Fitting a minibinder to an SCP2 domain from Paramecium

This site poses a problem of mixed chemistry. Aromatic and aliphatic side chains lie among lysines, arginines and aspartates, and a partner has to cover the greasy groups without stranding the charged ones away from water. The target was an SCP2 domain-containing protein from Paramecium, and the binder had 70 residues. Every structure and every effect on binding described here came from computation, and none from measurement.

Target sequence: MHSDPIFVFMASKGLSDKLRKKVKGKICFKVIRGSEHKLWLIDIDSKKVIPDTSKDADTIFNIQDDDMVCFSKGQTNLRTLFMRKKLVIEGDFANAIRFTSDLLPKMPLL

Starting binder: SKLKDLLEAIDELIELIKAREEGAEPTMDELERAASRVADALDRLGGRSDDPELRKLAKEIGKRVFMFLN

The first candidate put alanine in place of the binder's Glu32, lysine in place of Asp50, asparagine in place of Lys59 and alanine in place of Gly62. The set was predicted to be helpful. The starting design had no reliable placement on the target, but now, on the binder's third helix, Asn59 hydrogen-bonded to the backbone of target Gly91 and Phe93, and Ala62 rested against Phe93. Ala32, on the second helix, grazed target Lys22, while Lys50, in a loop, made no lasting contact. No single edit could claim the gain, and all four were carried into the best design so far.

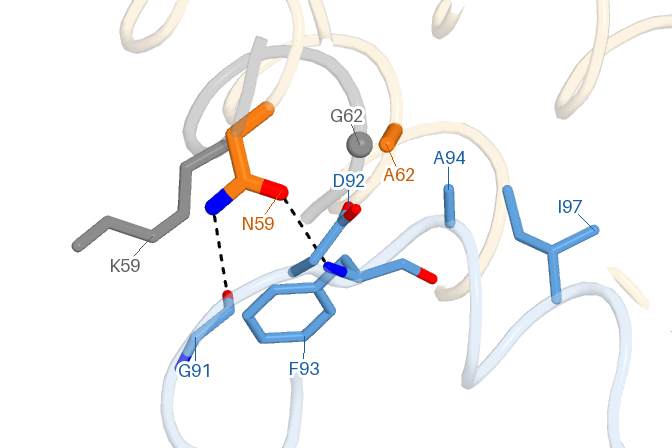
Asparagine in place of Lys59 and alanine in place of Gly62 near target Gly91 and Phe93, with old side chains gray, new ones orange and target residues blue. Here and below, any dashes link polar atoms that lie close in one sampled model; the discussion ignores those that don't recur across predictions.

Leucine in place of Phe66, with glutamine in place of Met67, was predicted to be harmful. On the third helix, Phe66 had nestled among target Leu78, Arg79, Phe82, Ile89, Phe93, Ala96 and Ile97, and Met67 had lain against Phe82 and Met83. The candidate could not be placed reliably, perhaps because a smaller side chain and a more polar one covered this greasy patch poorly.

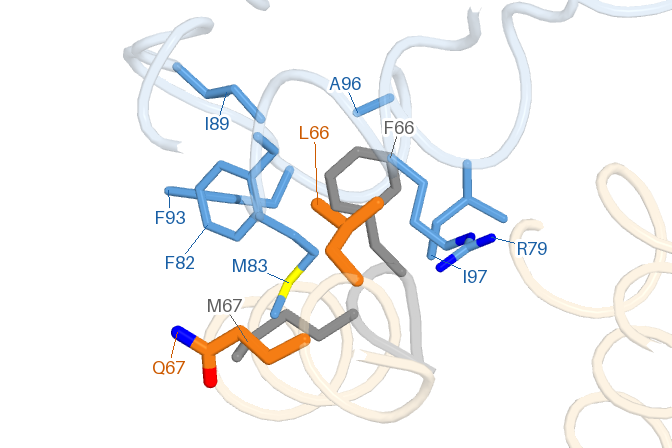
Leucine in place of Phe66 and glutamine in place of Met67, with target Phe82, Met83 and Phe93.

The next candidate had phenylalanine in place of Met67 and glutamine in place of Asn70, and was predicted to be very harmful. Met67's backbone had hydrogen-bonded to target Arg79, against which the binder's terminal Asn70 also leaned. With the binding geometry now uncertain, I can only suggest that a rigid ring fitted less easily than flexible methionine.

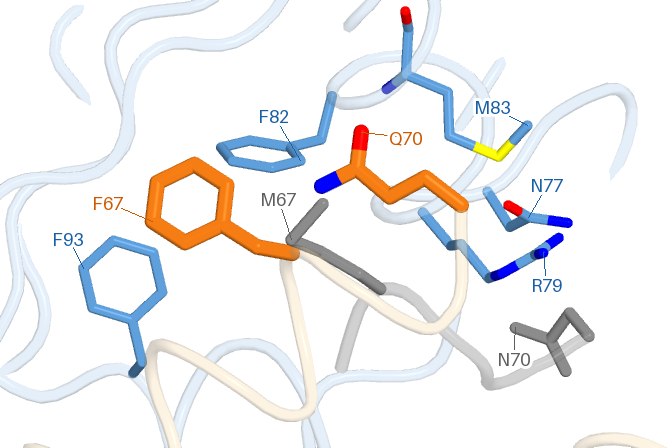
Phenylalanine in place of Met67 and glutamine in place of Asn70, with target Arg79, Phe82 and Met83.

Serine in place of Glu53 and proline in place of Asn70 were together predicted to be very helpful. Position 53, on the third helix, had no steady contact before or after, and Pro70 merely brushed target Asn77 where asparagine had leaned on Arg79. These contacts did not explain the gain, although proline may have stiffened the tail. Both edits joined the best design so far.

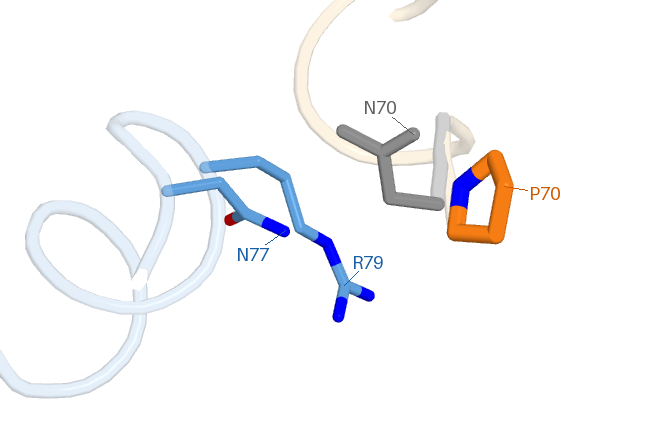
Proline in place of Asn70, with target Asn77 and Arg79.

On the second helix came lysine in place of Ser36 and lysine in place of Asp43, a pair predicted to be very harmful. Lys43 gained a salt bridge to target Asp92 and a hydrogen bond to Asn95, but it brought a positive charge against Arg98, formerly Asp43's salt-bridge partner. Lys36 pressed on target Lys22, which serine had only skimmed. Adding positive charge beside these basic residues probably cost more than the new bonds repaid.

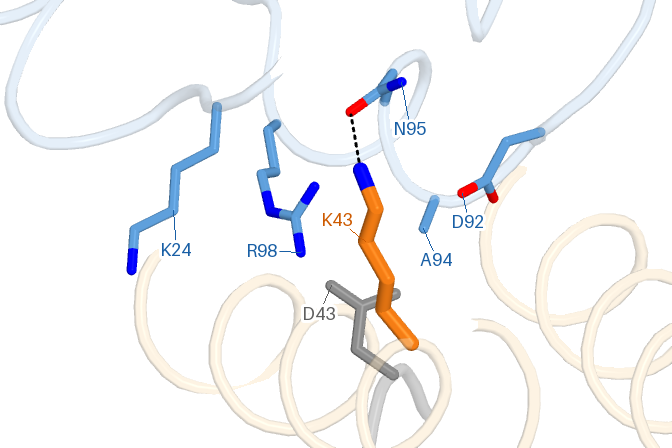
Lysine in place of Asp43, with target Asp92, Asn95 and Arg98.

The prediction for methionine in place of Ala62, with alanine in place of Pro70, was also very harmful. Ala62 had sat against target Phe93 and Pro70 had grazed Asn77, but the candidate had no dependable pose. Methionine may have been too long for the gap, or the tail may have missed its proline.

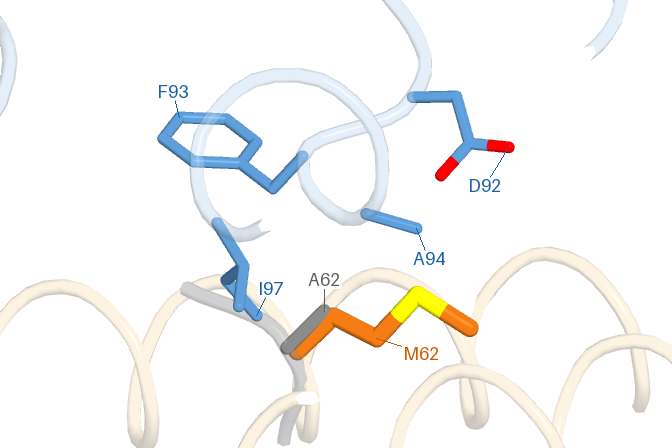
Methionine in place of Ala62, with target Phe93, Ala94 and Ile97.

Leucine in place of Asn59, combined with glycine in place of Ala62, was predicted to be harmful. Leucine lay against target Asp92 but had no amide with which to keep the hydrogen bonds to the Gly91 and Phe93 backbone. Glycine, lacking alanine's methyl, only skimmed Phe93 and Ile97. Either loss could have accounted for the decline.

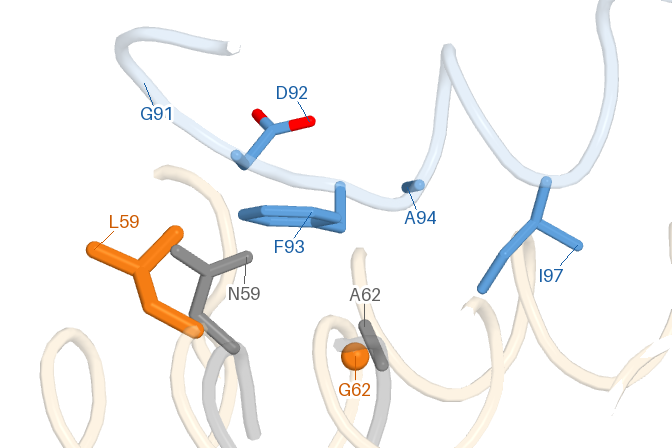
Leucine in place of Asn59 and glycine in place of Ala62, with target Gly91, Asp92 and Phe93.

Another candidate combined glycine in place of Ala39, glutamate in place of Asp40, tyrosine in place of Phe66 and methionine in place of Leu69. It was predicted to be very harmful. On the second helix, Ala39 had fitted against target Ala94, Ile97 and Arg98, and Asp40 had formed a salt bridge with Arg98. Leu69, in the tail, had touched Ile97 and hydrogen-bonded through its backbone to Arg79. No trustworthy pose remained, and a tyrosine hydroxyl in greasy surroundings was just one possible cause.

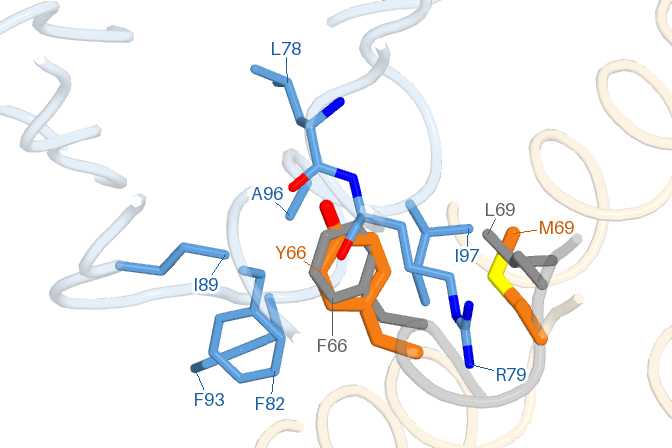
Tyrosine in place of Phe66 and methionine in place of Leu69, with target Arg79, Phe82 and Ile97.

Alone, phenylalanine in place of Ser36 was predicted to be very harmful. Serine had lightly touched target Lys22, Ile97 and Arg98. The ring lay more fully against Lys22 and Arg98, but the binder's Ala39 lost contact with target Ala94, suggesting that the bulk shifted the helix in this design.

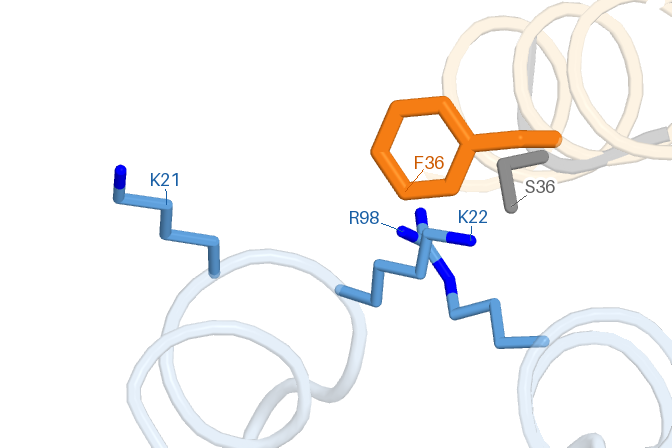
Phenylalanine in place of Ser36, with target Lys21, Lys22 and Arg98.

Valine in place of Ala62 and leucine in place of Met67 made a pair predicted to be very harmful. The old side chains had met target Phe93, and Phe82 and Met83, respectively, and the new ones yielded no convincing placement. Both edits preserved hydrophobicity while adding a branch, so shape was the likelier problem.

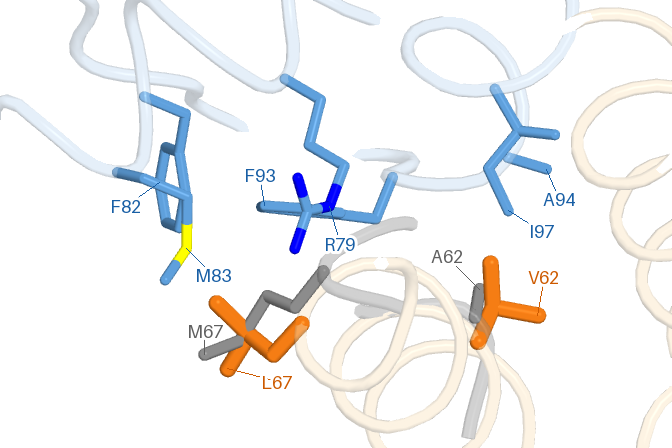
Valine in place of Ala62 and leucine in place of Met67, with target Phe82, Met83 and Phe93.

Next came tryptophan in place of Asp29, glutamine in place of Asp40, asparagine in place of Asp43 and tyrosine in place of Pro70. Their joint effect was predicted to be very harmful. On the second helix, Asp29 had paired with target Lys18, despite lying near Asp102, and the other two aspartates had paired with Arg98. Removing those charges plausibly explained why the pose became doubtful, though Pro70, beside target Asn77, was lost too.

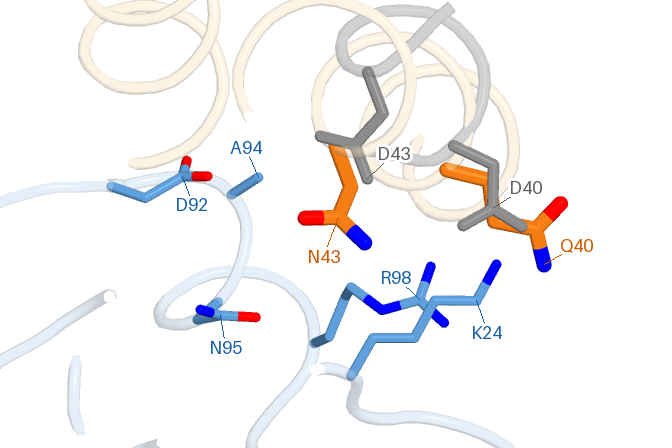
Glutamine in place of Asp40 and asparagine in place of Asp43, with target Asp92, Asn95 and Arg98.

A candidate with methionine in place of Ala39, lysine in place of Ala62, arginine in place of Phe66 and tryptophan in place of Leu69 was predicted to be very harmful. All four original residues had rested on the hydrophobic surface around target Phe93 and Ile97. The candidate found no secure placement, as one might expect from forcing bulk and charge onto such a surface.

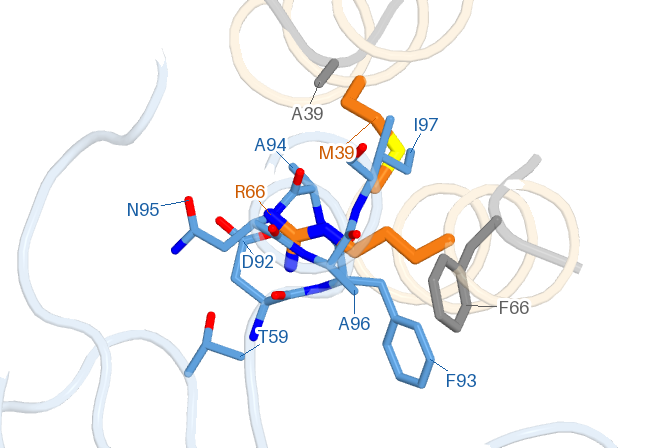
Arginine in place of Phe66 and methionine in place of Ala39, laid onto the earlier design's pose, with target Phe93, Ala94 and Ile97.

For glycine in place of Ala39 and proline in place of Ala62, the predicted effect was very harmful. The alanines had sat against the stretch from target Phe93 to Arg98, and without them the pose was unreliable. Glycine loosens a helix and proline interrupts its hydrogen bonding, so the binder's own fold may have suffered.

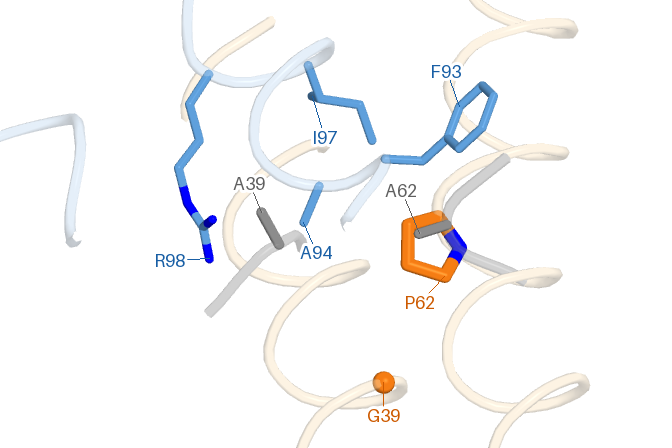
Glycine in place of Ala39 and proline in place of Ala62, with target Phe93, Ala94, Ile97 and Arg98.

Leucine in place of Ala39, with no other edit, was predicted to be very harmful. It touched the same target residues, Ala94, Ile97 and Arg98, while the binder's Asp43 was no longer close to target Asp92. Relieving that repulsion should hardly hurt, so I infer that the larger side chain wedged the helix away from a close fit.

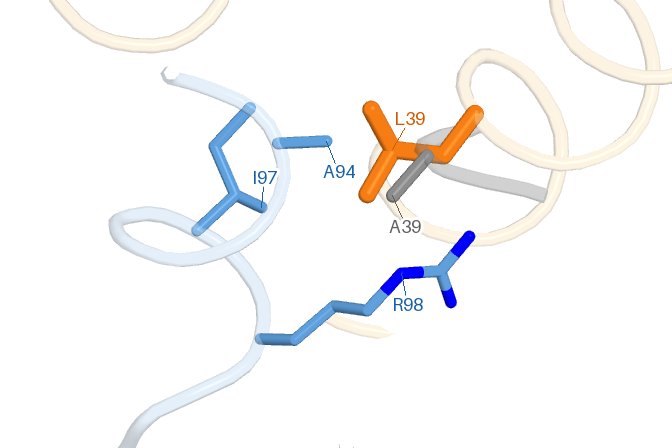
Leucine in place of Ala39, with target Ala94, Ile97 and Arg98.

Histidine in place of Phe66 was likewise a lone edit, and likewise predicted to be very harmful. Phenylalanine had filled the hollow lined by target Leu78, Phe82, Ile89, Phe93 and Ile97, whereas histidine left the pose uncertain. Its smaller, polar ring probably suited those nonpolar walls badly.

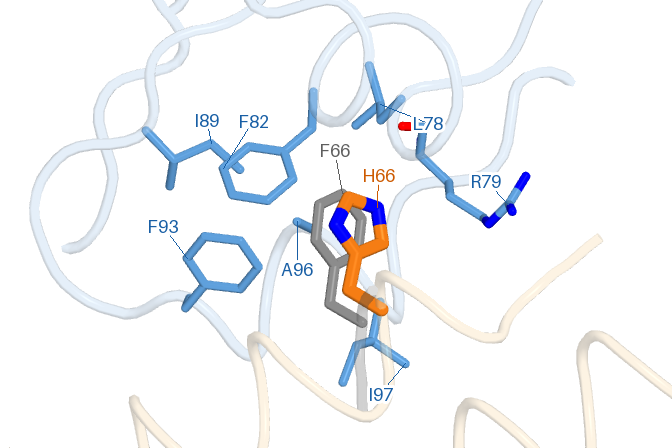
Histidine in place of Phe66, with target Leu78, Phe82, Ile89 and Phe93.

Phenylalanine in place of Leu45, on the second helix, was predicted to be helpful. Neither side chain kept any contact with the target, so the interface offered no explanation, though better packing within the binder was conceivable. The edit was retained in the best design so far.

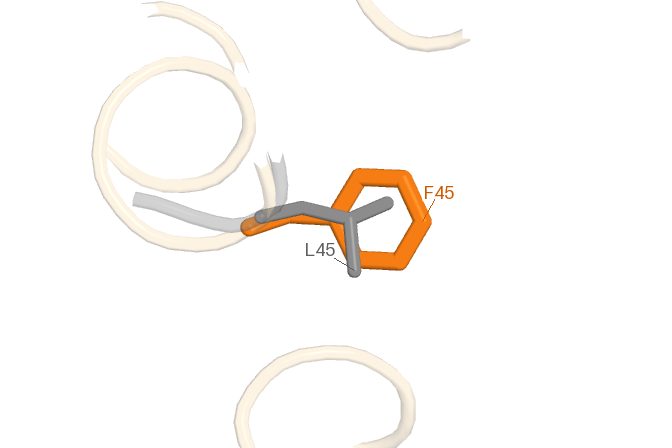
Phenylalanine in place of Leu45, with no target residue close enough to be drawn.

The third helix then received glutamine in place of Asn59, glutamate in place of Lys63, methionine in place of Phe66 and phenylalanine in place of Met67. This was predicted to be very harmful. Lys63 had lain across target Phe82 and Phe93, and the others had supplied backbone-directed hydrogen bonds and hydrophobic cover. With so much altered and no credible pose, the loss could not be assigned to one edit.

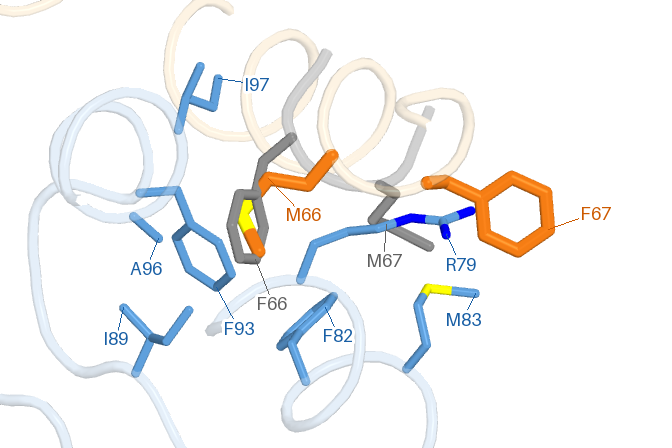
Methionine in place of Phe66 and phenylalanine in place of Met67, with target Phe82, Met83 and Phe93.

Phenylalanine in place of Ser36 returned alongside isoleucine in place of Leu42, and the pair was predicted to be harmless, leaving things about level. The ring again lay on target Lys22 and Arg98, and Ile42, on the same helix, grazed Ile97 as leucine had. Target Ala94 lost contact with the binder's Ala39 but gained it with Ala62. Either Ile42 or the inherited Phe45 may have helped accommodate the ring. The best design so far stood unchanged.

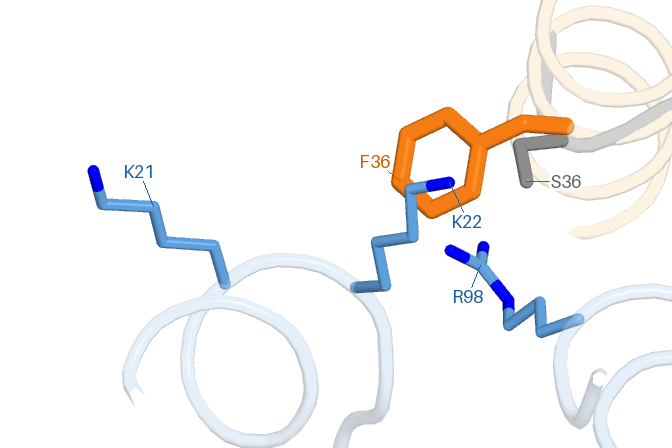
Phenylalanine in place of Ser36, with target Lys21, Lys22 and Arg98.

Lysine in place of Met28, paired with phenylalanine in place of Ser36, was predicted to be harmful. Position 28, on the second helix, had no lasting target contact either way. Phe36 met target Lys22 and Arg98 once more, while Ala39 lost both its contact with Ala94 and its backbone hydrogen bond to Arg98. Since this candidate also carried Phe45, that residue was evidently no guarantee that the ring would be tolerated.

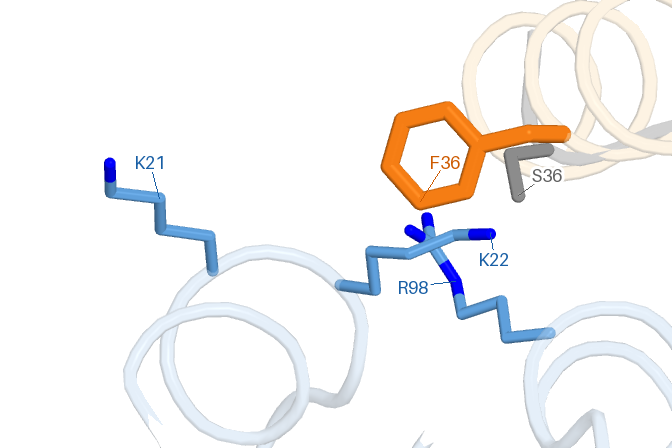
Phenylalanine in place of Ser36, beside target Lys21, Lys22 and Arg98.

The best design overall thus carried Ala32, Phe45, Lys50, Ser53, Asn59, Ala62 and Pro70. It was predicted to be far better than the start, with a confidently modelled interface.

Final binder: SKLKDLLEAIDELIELIKAREEGAEPTMDELARAASRVADALDRFGGRSKDPSLRKLANEIAKRVFMFLP

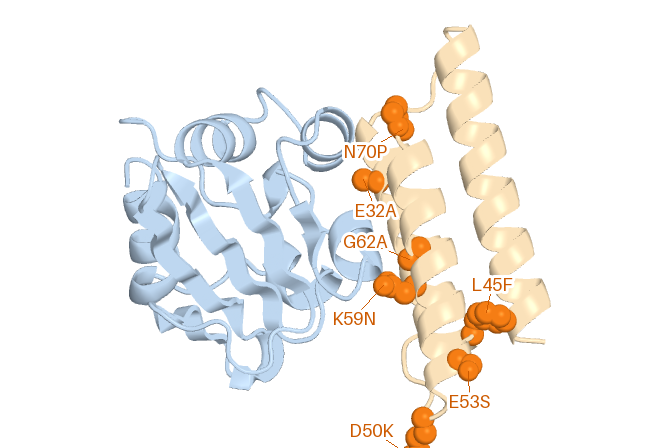
The final complex, with the target pale blue, the binder pale orange and side chains that differ from the start as orange spheres.

For this target, the predictions favored a hydrophobic center on the binder's third helix: phenylalanine at 66 in the hollow around target Phe82 and Phe93, flexible methionine at 67 against Met83, Lys63 across the aromatic rings and Val65 against Ile97. They favored small alanines at 39 and 62, where the surfaces came close, and asparagine at 59 to reach the target's backbone. Aspartates at 40 and 43 matched target Arg98, the backbones of Met67 and Leu69 held Arg79, and proline was preferred at the end of the tail. Much of that evidence came from grouped edits. The clearest things to avoid were extra bulk at 39 and a polar ring at 66. Less directly, the predictions also argued against large or helix-breaking residues at 62 and positive charge facing Lys22 and Arg98, while a large ring at 36 was at best neutral.